# Editing a minibinder against Geothrix FliJ

The target is the flagellar FliJ protein from Geothrix.

Target sequence: MAARFHFRLEPVRKLREALEREAERALSRAIQAEREVRAYLESLETQRLAIFESRRLAVGQQLDLELWRAGERFLVVLERRQLEGYERLRQASAQVAAAREALTHAHRDHLMLVRLKERRALQHAREQQLREALEMDELAVLRHHRQSA

Starting binder: MIEFFKKALKETIPTAVEMAKAFKKAYEKAKKEGASEEILEKIKNLAARIGKEFISQIKFLKELIKRREEK

A model of the two together, with the target as the first chain:
Amino acid sequence: MAARFHFRLEPVRKLREALEREAERALSRAIQAEREVRAYLESLETQRLAIFESRRLAVGQQLDLELWRAGERFLVVLERRQLEGYERLRQASAQVAAAREALTHAHRDHLMLVRLKERRALQHAREQQLREALEMDELAVLRHHRQSA
Amino acid sequence: MIEFFKKALKETIPTAVEMAKAFKKAYEKAKKEGASEEILEKIKNLAARIGKEFISQIKFLKELIKRREEK
């Protein structure tokens, strides 16, 4: 029965694996944050279009001036919110890019130890094959001595 | 990011109240001045559409804030 393979850096490999999974979760959170800002901006655009429609109605039907003024004030607020939202989107997109880079780095760190472990396992298997071959040769030599009289 | 959405929510609620009041006033004035049923219906439909957008946005923002405040 072959001796069991033991990888001395297994605790480090497991640490690298955990760090890679943490980086994956961080990227997922960054992507979700970017999606939330995009959804907010889309809702602002829908509101802006609806307000433009209300202003056309107010002017075209000679409705109350207070409705027109309220719409105007809201459009000013919406413009500021859209500007702030696009700046926030830029920041969220930058965080996605940074998280993606961090994941790439964490993946490479883990992969390095995975490949090292594979190399050591192959080396161990080759050493076991050589040991078994030597034992078989010794048995063959003993059998040959017994038969050569 | 949570402070961004909190600020947006704080600003949205009074704006929604102001717009609702403006639509109510415009409807009552148009009715008092004898506006056609077609015009009155247009005012109501637009007010409902804008109100729906405010309510949807408020719910969206409240949900985002609640989710991010969970530990």
């Amino acid at each position: 029965m072959a001796a069991r393979f033991h990888f001395r850096l297994e605790p480090v490999r497991k640490l690298r694996e955990a760090l890679e999974r943490e980086a994956e979760r961080a990227l997922s959170r960054a992507i979700q944050a970017e999606r939330e800002v995009r959804a907010y901006l889309e809702s602002l655009e829908t509101q802006r279009l609806a307000i433009f429609e209300s202003r056309r109605l107010a002017v075209g039907q000679q409705l109350d001036l207070e409705l027109w003024r309220a719409g105007e004030r809201f459009l000013v607020v919406l413009e500021r919110r859209q500007l702030e939202g696009y700046e926030r989107l830029r920041q969220a997109s930058a965080q996605v890019a940074a998280a993606r880079e961090a994941l790439t780095h964490a993946h490479r760190d883990h992969l390095m130890l995975v490949r090292l472990k594979e190399r050591r396992a192959l080396q161990h298997a080759r050493e076991q094959q050589l040991r078994e071959a030597l034992e078989m040769d010794e048995l063959a030599v003993l059998r040959h001595h017994r038969q050569s009289a | 990011m949570i402070e961004f959405f909190k600020k947006a929510l704080k600003e949205t609620i009074p704006t929604a109240v102001e717009m609702a009041k403006a639509f109510k006033k415009a409807y009552e004035k148009a009715k008092k001045e004898g506006a056609s049923e077609e015009i009155l219906e247009k005012i109501k439909n637009l007010a409902a559409r804008i109100g729906k957008e405010f309510i949807s946005q408020i719910k969206f923002l409240k949900e985002l804030i609640k989710r991010r405040e969970e530990k």

Every structure here, and every effect of a sequence change, comes from computation rather than measurement.

## Round 1: K7E, E18D, F23W, L64F

When you put these edits into the binder, predicted affinity falls. On the binder's first helix, E7 gives up the lysine's salt bridge to target E84, while D18 keeps the bridge to target R73. W23 adds target S54 to its packing against L67, and F64, on the second helix, still meets target E36. Binder E11 also loses a backbone hydrogen bond to target R81. The lost polar contacts may outweigh the added packing.

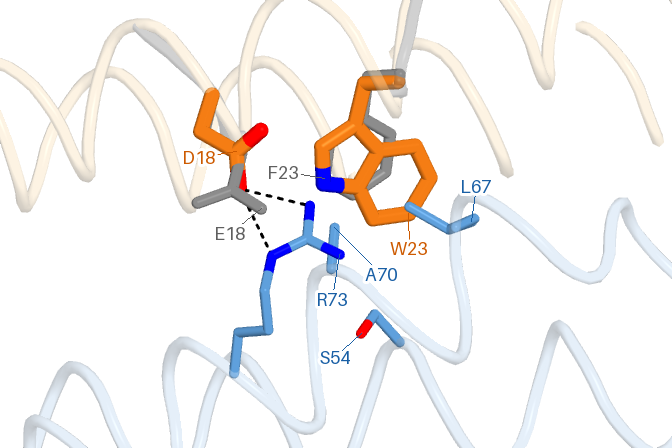
F23W and E18D beside target S54, L67, A70 and R73, with old side chains gray, new ones orange and target residues blue. Here and below, any dashes link polar atoms that lie close in one sampled model; the discussion ignores those that don't recur across predictions.

## Round 2: M1S, E11H, I39A, F54Y

The predicted affinity class is about unaltered, so the parent stays. The binder adopts a different pose: H11 trades salt bridges with target R80 and R81 for a hydrogen bond to E72, and Y54 leaves target F74 for F52 and E79. S1 loses the methionine's packing, and position 39 remains peripheral. This says little about the original site.

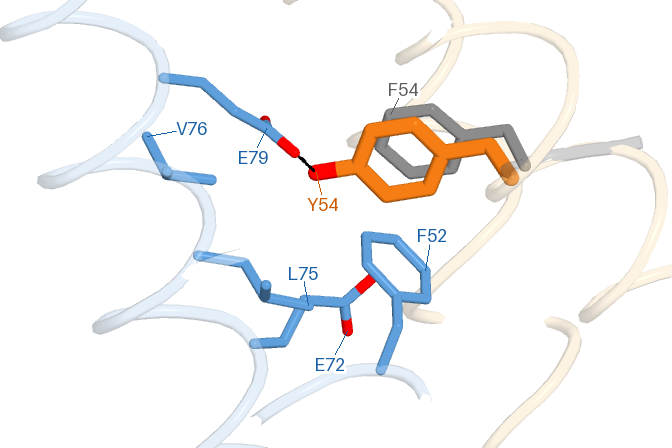
F54Y near target F52, E72 and E79, with the old binder laid onto the new pose.

## Round 3: K25M, I39V, I50P, R68M

Following these edits, the binder is expected to bind about as tightly as the parent, which is retained. M68 loses a salt bridge to target E36, and M25 and V39 make no lasting contact. Proline usually disturbs a helix, yet P50 packs against target A50 and S54. Nearby, binder L46 gains a backbone hydrogen bond to target S54, perhaps compensating.

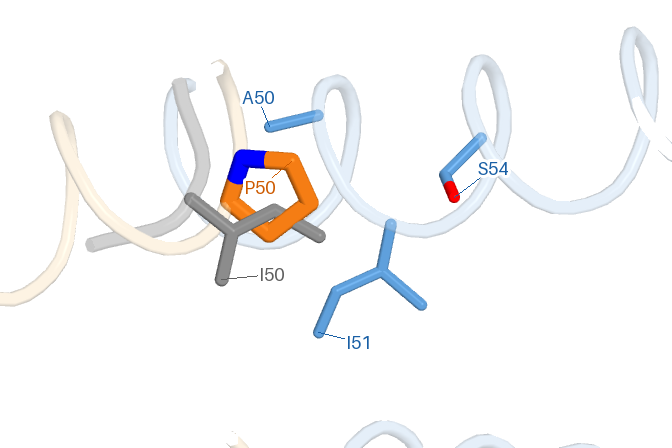
I50P beside target A50, I51 and S54.

## Round 4: I43Y, E53S, F60L, R68E

With these changes, the modelled outcome is essentially no change, and none is kept. L60 covers target A39 and Y40 as phenylalanine did, suggesting a ring is unnecessary there. Y43 and S53 lose packing against target L63 and T46, respectively. E68 replaces a salt bridge with a like charge near target E36, at no evident net cost.

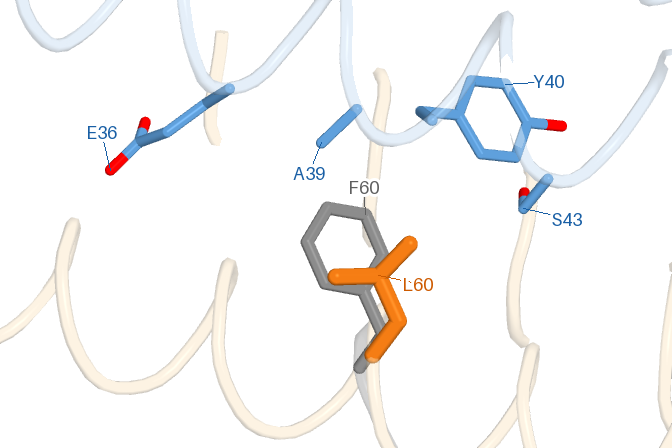
F60L among target E36, A39, Y40 and S43.

## Round 5: A8G, I43Y

Put this pair into the binder and predicted affinity rises, making it the new parent. Y43 again leaves target L63 and only grazes Q62 and L67. G8 gives up packing against target Y40. One helical turn away, binder F4 gains packing and a backbone hydrogen bond with target R81, while binder E11 and T12 lose hydrogen bonds to it. Removing the methyl group may let the first helix settle differently, though neither edit is tested alone.

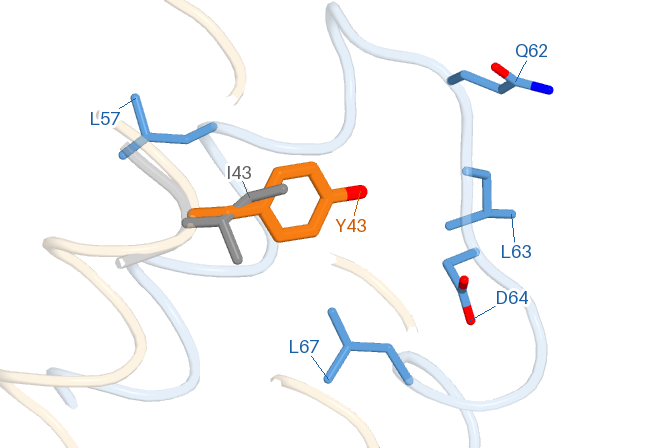
I43Y near target L57, Q62, L63, D64 and L67.

## Round 6: T15L, Y43F, F54Y, F60I

Predicted affinity is severely compromised, and the edits are dropped. L15 shifts from target R73 toward V77 while keeping F74. F43 packs against target L57 and L63, and Y54 adds target Q47. I60, however, loses target A39 and Y40. Its branch near the backbone may suit that surface poorly, but the other edits could share the blame.

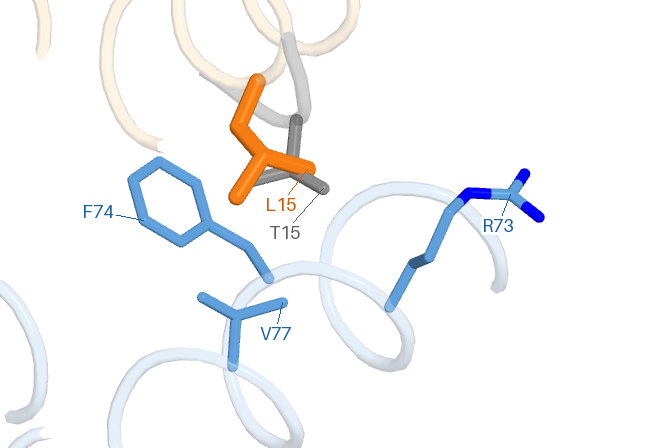
T15L beside target R73, F74 and V77.

## Round 7: F4Y, Q57Y

After these edits, the binder is predicted to bind less tightly, so the parent stands. Y4 keeps the phenylalanine's contacts and adds hydrogen bonds to the backbone of target R81 and G85. Y57 exchanges hydrogen bonds with target S43 and Q47 for one with Y40. Losing that polar pairing may matter; added contacts evidently do not guarantee a gain.

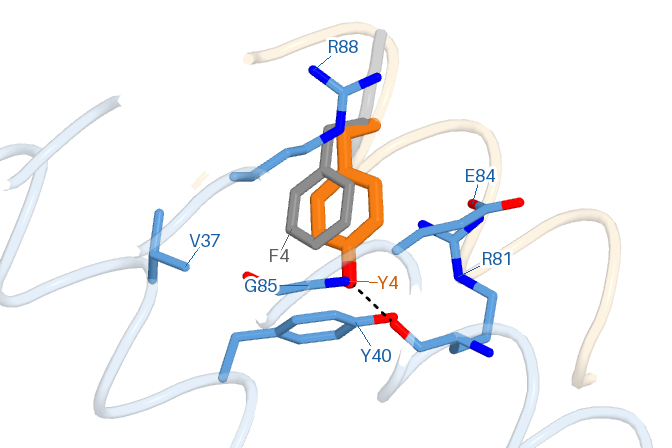
F4Y among target V37, Y40, R81, E84, G85 and R88.

## Round 8: G8M, E11Y, I50L, F54L

The computed outcome for binding is a steep decline, and the set is discarded. M8 packs against target Y40 and R81, while binder F4 loses the hold on R81 it gained in round 5, consistent with position 8 needing to stay small. Y11 forfeits salt bridges to target R80 and R81. L50 moves from target A50 and I51 to Q47, and L54 no longer reaches target F74.

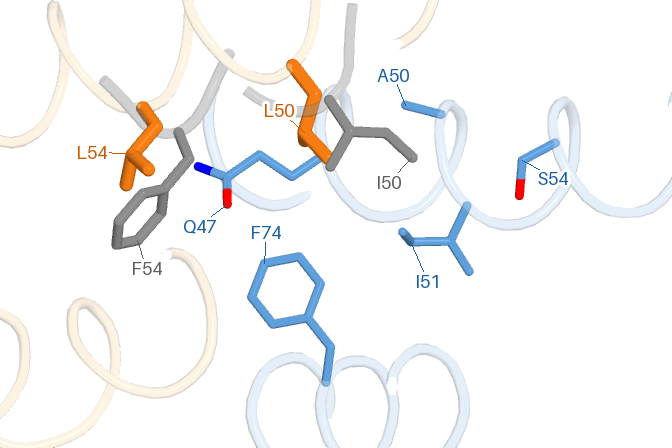
I50L and F54L near target Q47, A50, I51, S54 and F74.

## Round 9: R49Y, L64H

When these go into the binder, predicted affinity drops, and the parent is kept. Y49 packs against target T46 and Q47, where arginine made little contact. H64 hydrogen-bonds to target E36 in place of leucine's packing. Binder A26 and L46 lose contact with target D64 and L57, respectively, so a shift in seating may offset the local gains.

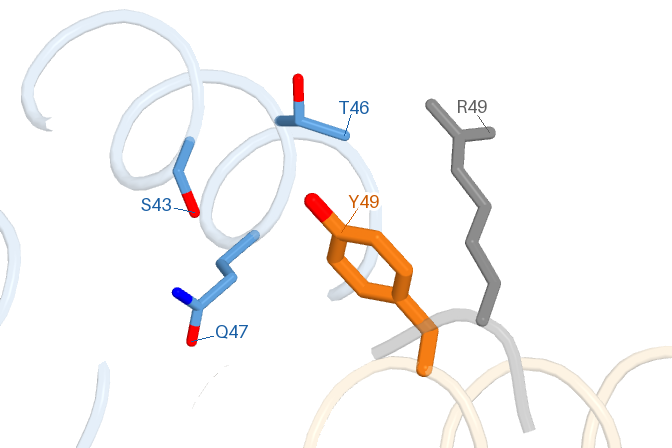
R49Y near target S43, T46 and Q47, with the old binder laid onto the new pose.

## Round 10: I50Q, Q57S, F60L, L64I

The predicted affinity class is improved, and this design becomes the parent. All the edits lie on the second helix. Q50 leaves target A50 and I51 to pack against F74. S57 sheds glutamine's packing but preserves the hydrogen bonds to target S43 and Q47. L60 still covers target A39 and Y40, and I64 still meets target E36. Smaller residues at 57 and 60 may allow a closer fit, but the credit belongs to the group.

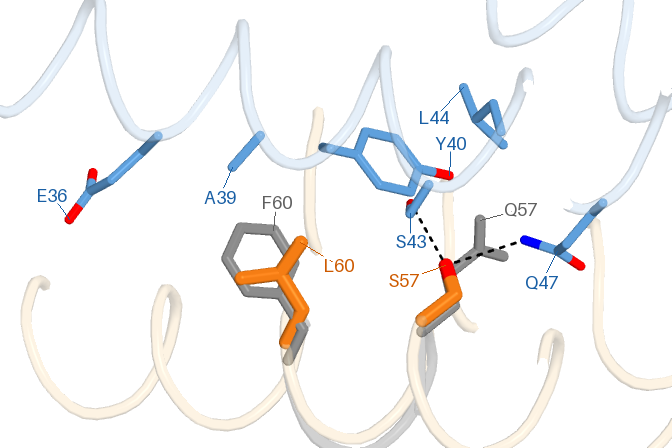
Q57S and F60L beside target E36, A39, Y40, S43, L44 and Q47.

## Round 11: E18L, R49H

Following this pair, the binder is expected to bind about as tightly as the parent, which remains. L18 loses the salt bridge to target R73. H49 loses the one to target E53 but still packs against A50. Both bridges seem dispensable, perhaps because water competes well for exposed charges.

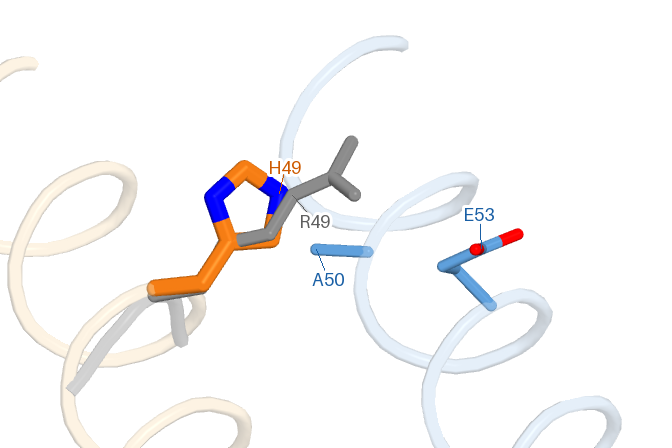
R49H beside target A50 and E53.

## Round 12: F4L, A22I, F54L, R68K

These changes bring a decline in modelled binding and are not kept. Binder F4 had lain against target Y40, R81, E84, G85 and R88, whereas L4 makes no stable contact. L54 and K68 also disengage. I22 adds target E66 and A70 to its contact with L67, apparently too little to compensate. The lost ring at position 4 is a plausible cause.

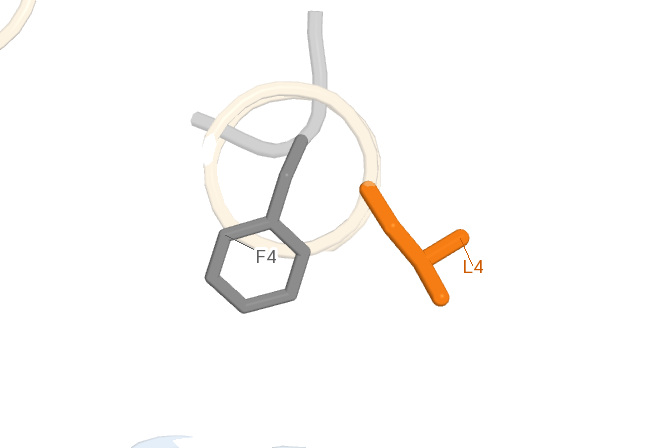
F4L, with the old binder laid onto the new pose and no target residue close enough to draw.

## Round 13: K7E, T15G

Put these into the binder and predicted affinity roughly holds, leaving the parent in place. Position 7 sits between opposite target charges, so E7 swaps a salt bridge with E84 for one with R81, plausibly an even trade. G15 gives up packing on target R73, F74 and V77 with little apparent penalty.

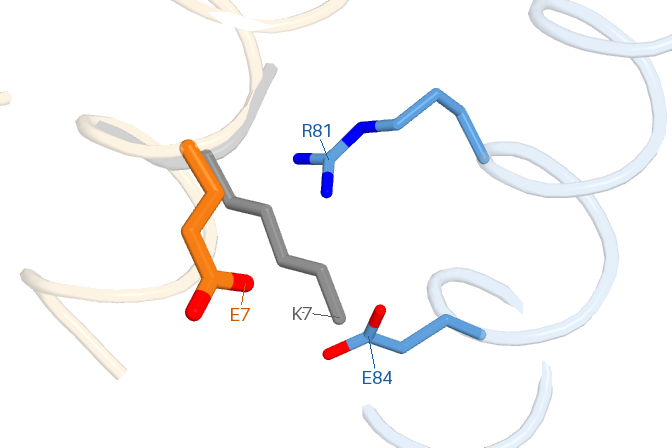
K7E beside target R81 and E84.

## Round 14: E11S, F23M, I64V, R68A

Predicted affinity is compromised, so the parent continues. S11 loses the salt bridge to target R81, and A68 the one to target E36. M23 and V64 keep their target partners, L67 and E36, although binder S57 loses its hydrogen bond to target S43. Since earlier sets tolerated losing R68's bridge, position 11 is the likelier suspect of the two.

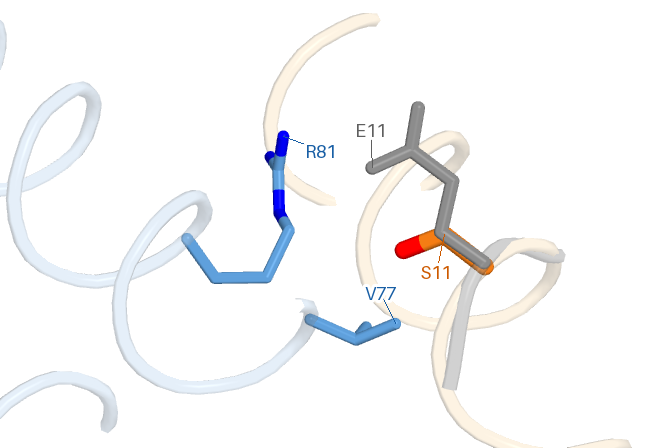
E11S near target V77 and R81.

## Round 15: E11V, L46T, F54H, I64H

After these edits, the binder is predicted to bind far less tightly, and they are set aside. V11 packs against target V77 but cannot pair with R81. T46 keeps target S54 and loses L57. H54 hydrogen-bonds to target Q47 and packs against F74, while H64 stays against target E36. The missing charge at 11 again may contribute, but the contacts do not explain so large a drop.

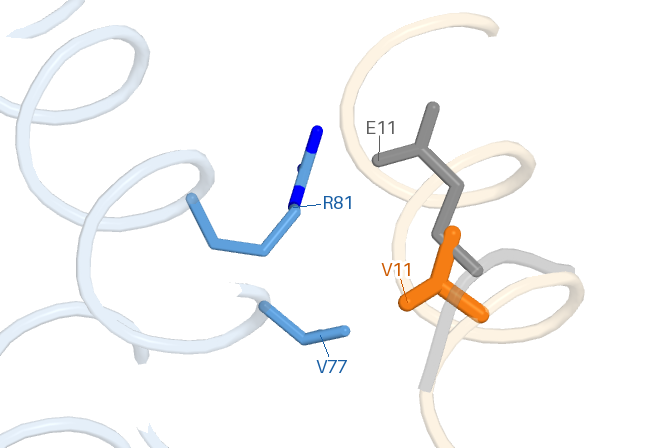
E11V near target V77 and R81.

## Round 16: T15G, L46E

The computed outcome is little or no change, and the parent is retained. G15 again sheds most of its packing, and E46 keeps target S54 while losing L57. Binder Y43 gains packing against target L67, and binder R49 a hydrogen bond to the backbone of target A50, which may balance the losses.

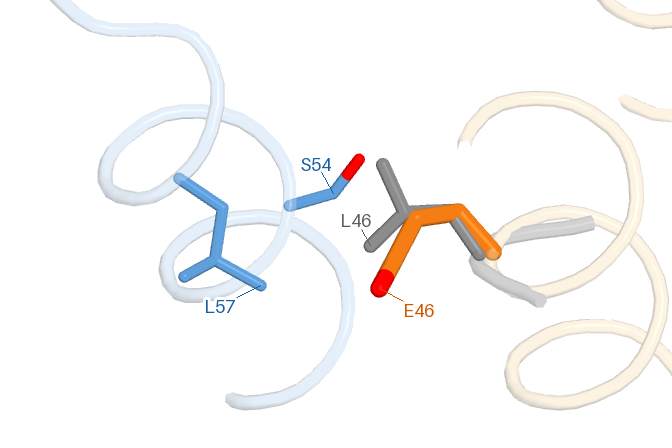
L46E beside target S54 and L57.

## Round 17: F4H, T12E, A16I, E18F

When you add these edits, predicted affinity falls sharply, so none is carried forward. H4 has no lasting contact, and binder F5 loses target E36 and V37. E12 gains salt bridges to target R80 and R81, I16 stays on target F74, and F18 packs against target A70 and R73 without the former salt bridge. As in round 12, replacing F4 accompanies a loosening of this end of the interface.

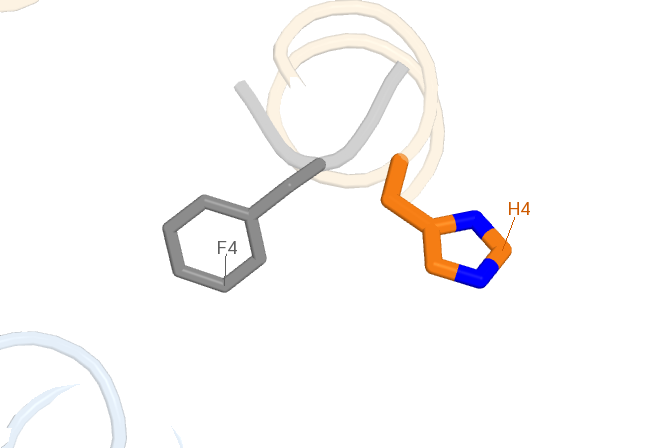
F4H, with the old binder laid onto the new pose and no target residue near enough to draw.

## What this target wants from a binder

The best design comes from round 10 and carries A8G, I43Y, I50Q, Q57S, F60L and L64I. It is predicted to bind far better than the start, with a confidently modelled interface.

Final binder: MIEFFKKGLKETIPTAVEMAKAFKKAYEKAKKEGASEEILEKYKNLAARQGKEFISSIKLLKEIIKRREEK

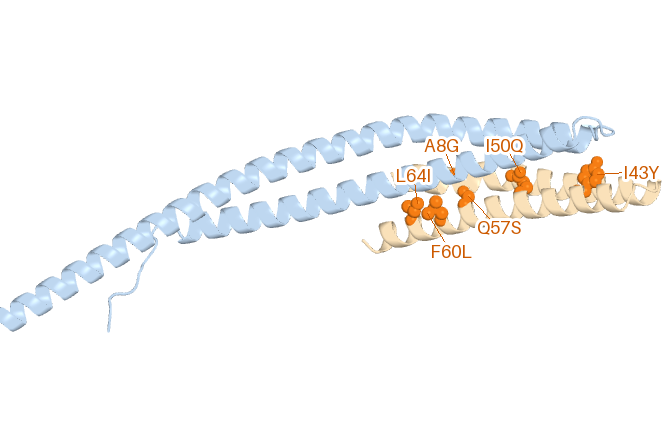
The final complex, with the target pale blue, the binder pale orange and side chains that differ from the start as orange spheres.

Most of this advice is inferred from grouped edits. On the binder's first helix, the predictions favor phenylalanine at 4, lying between target Y40 and R88, glycine at 8, and glutamate at 11 to pair with target R81. Binder F5, M19 and F23 supply hydrophobic packing around target Y40, F74 and L67, respectively, though F5 and M19 are never varied.

On the second helix, they favor glutamine at 50 and phenylalanine at 54 near target F74, a small hydrogen-bonding residue at 57 for target S43 and Q47, leucine at 60 over target A39 and Y40, and isoleucine at 64 against target E36. The salt bridges from binder 18, 49 and 68 appear more expendable.

The predictions argue against replacing F4, even with tyrosine, and against bulk at 8 or 57, isoleucine at 60, or rings at 64. In this pose, every set that replaces E11 or F54 also fares worse.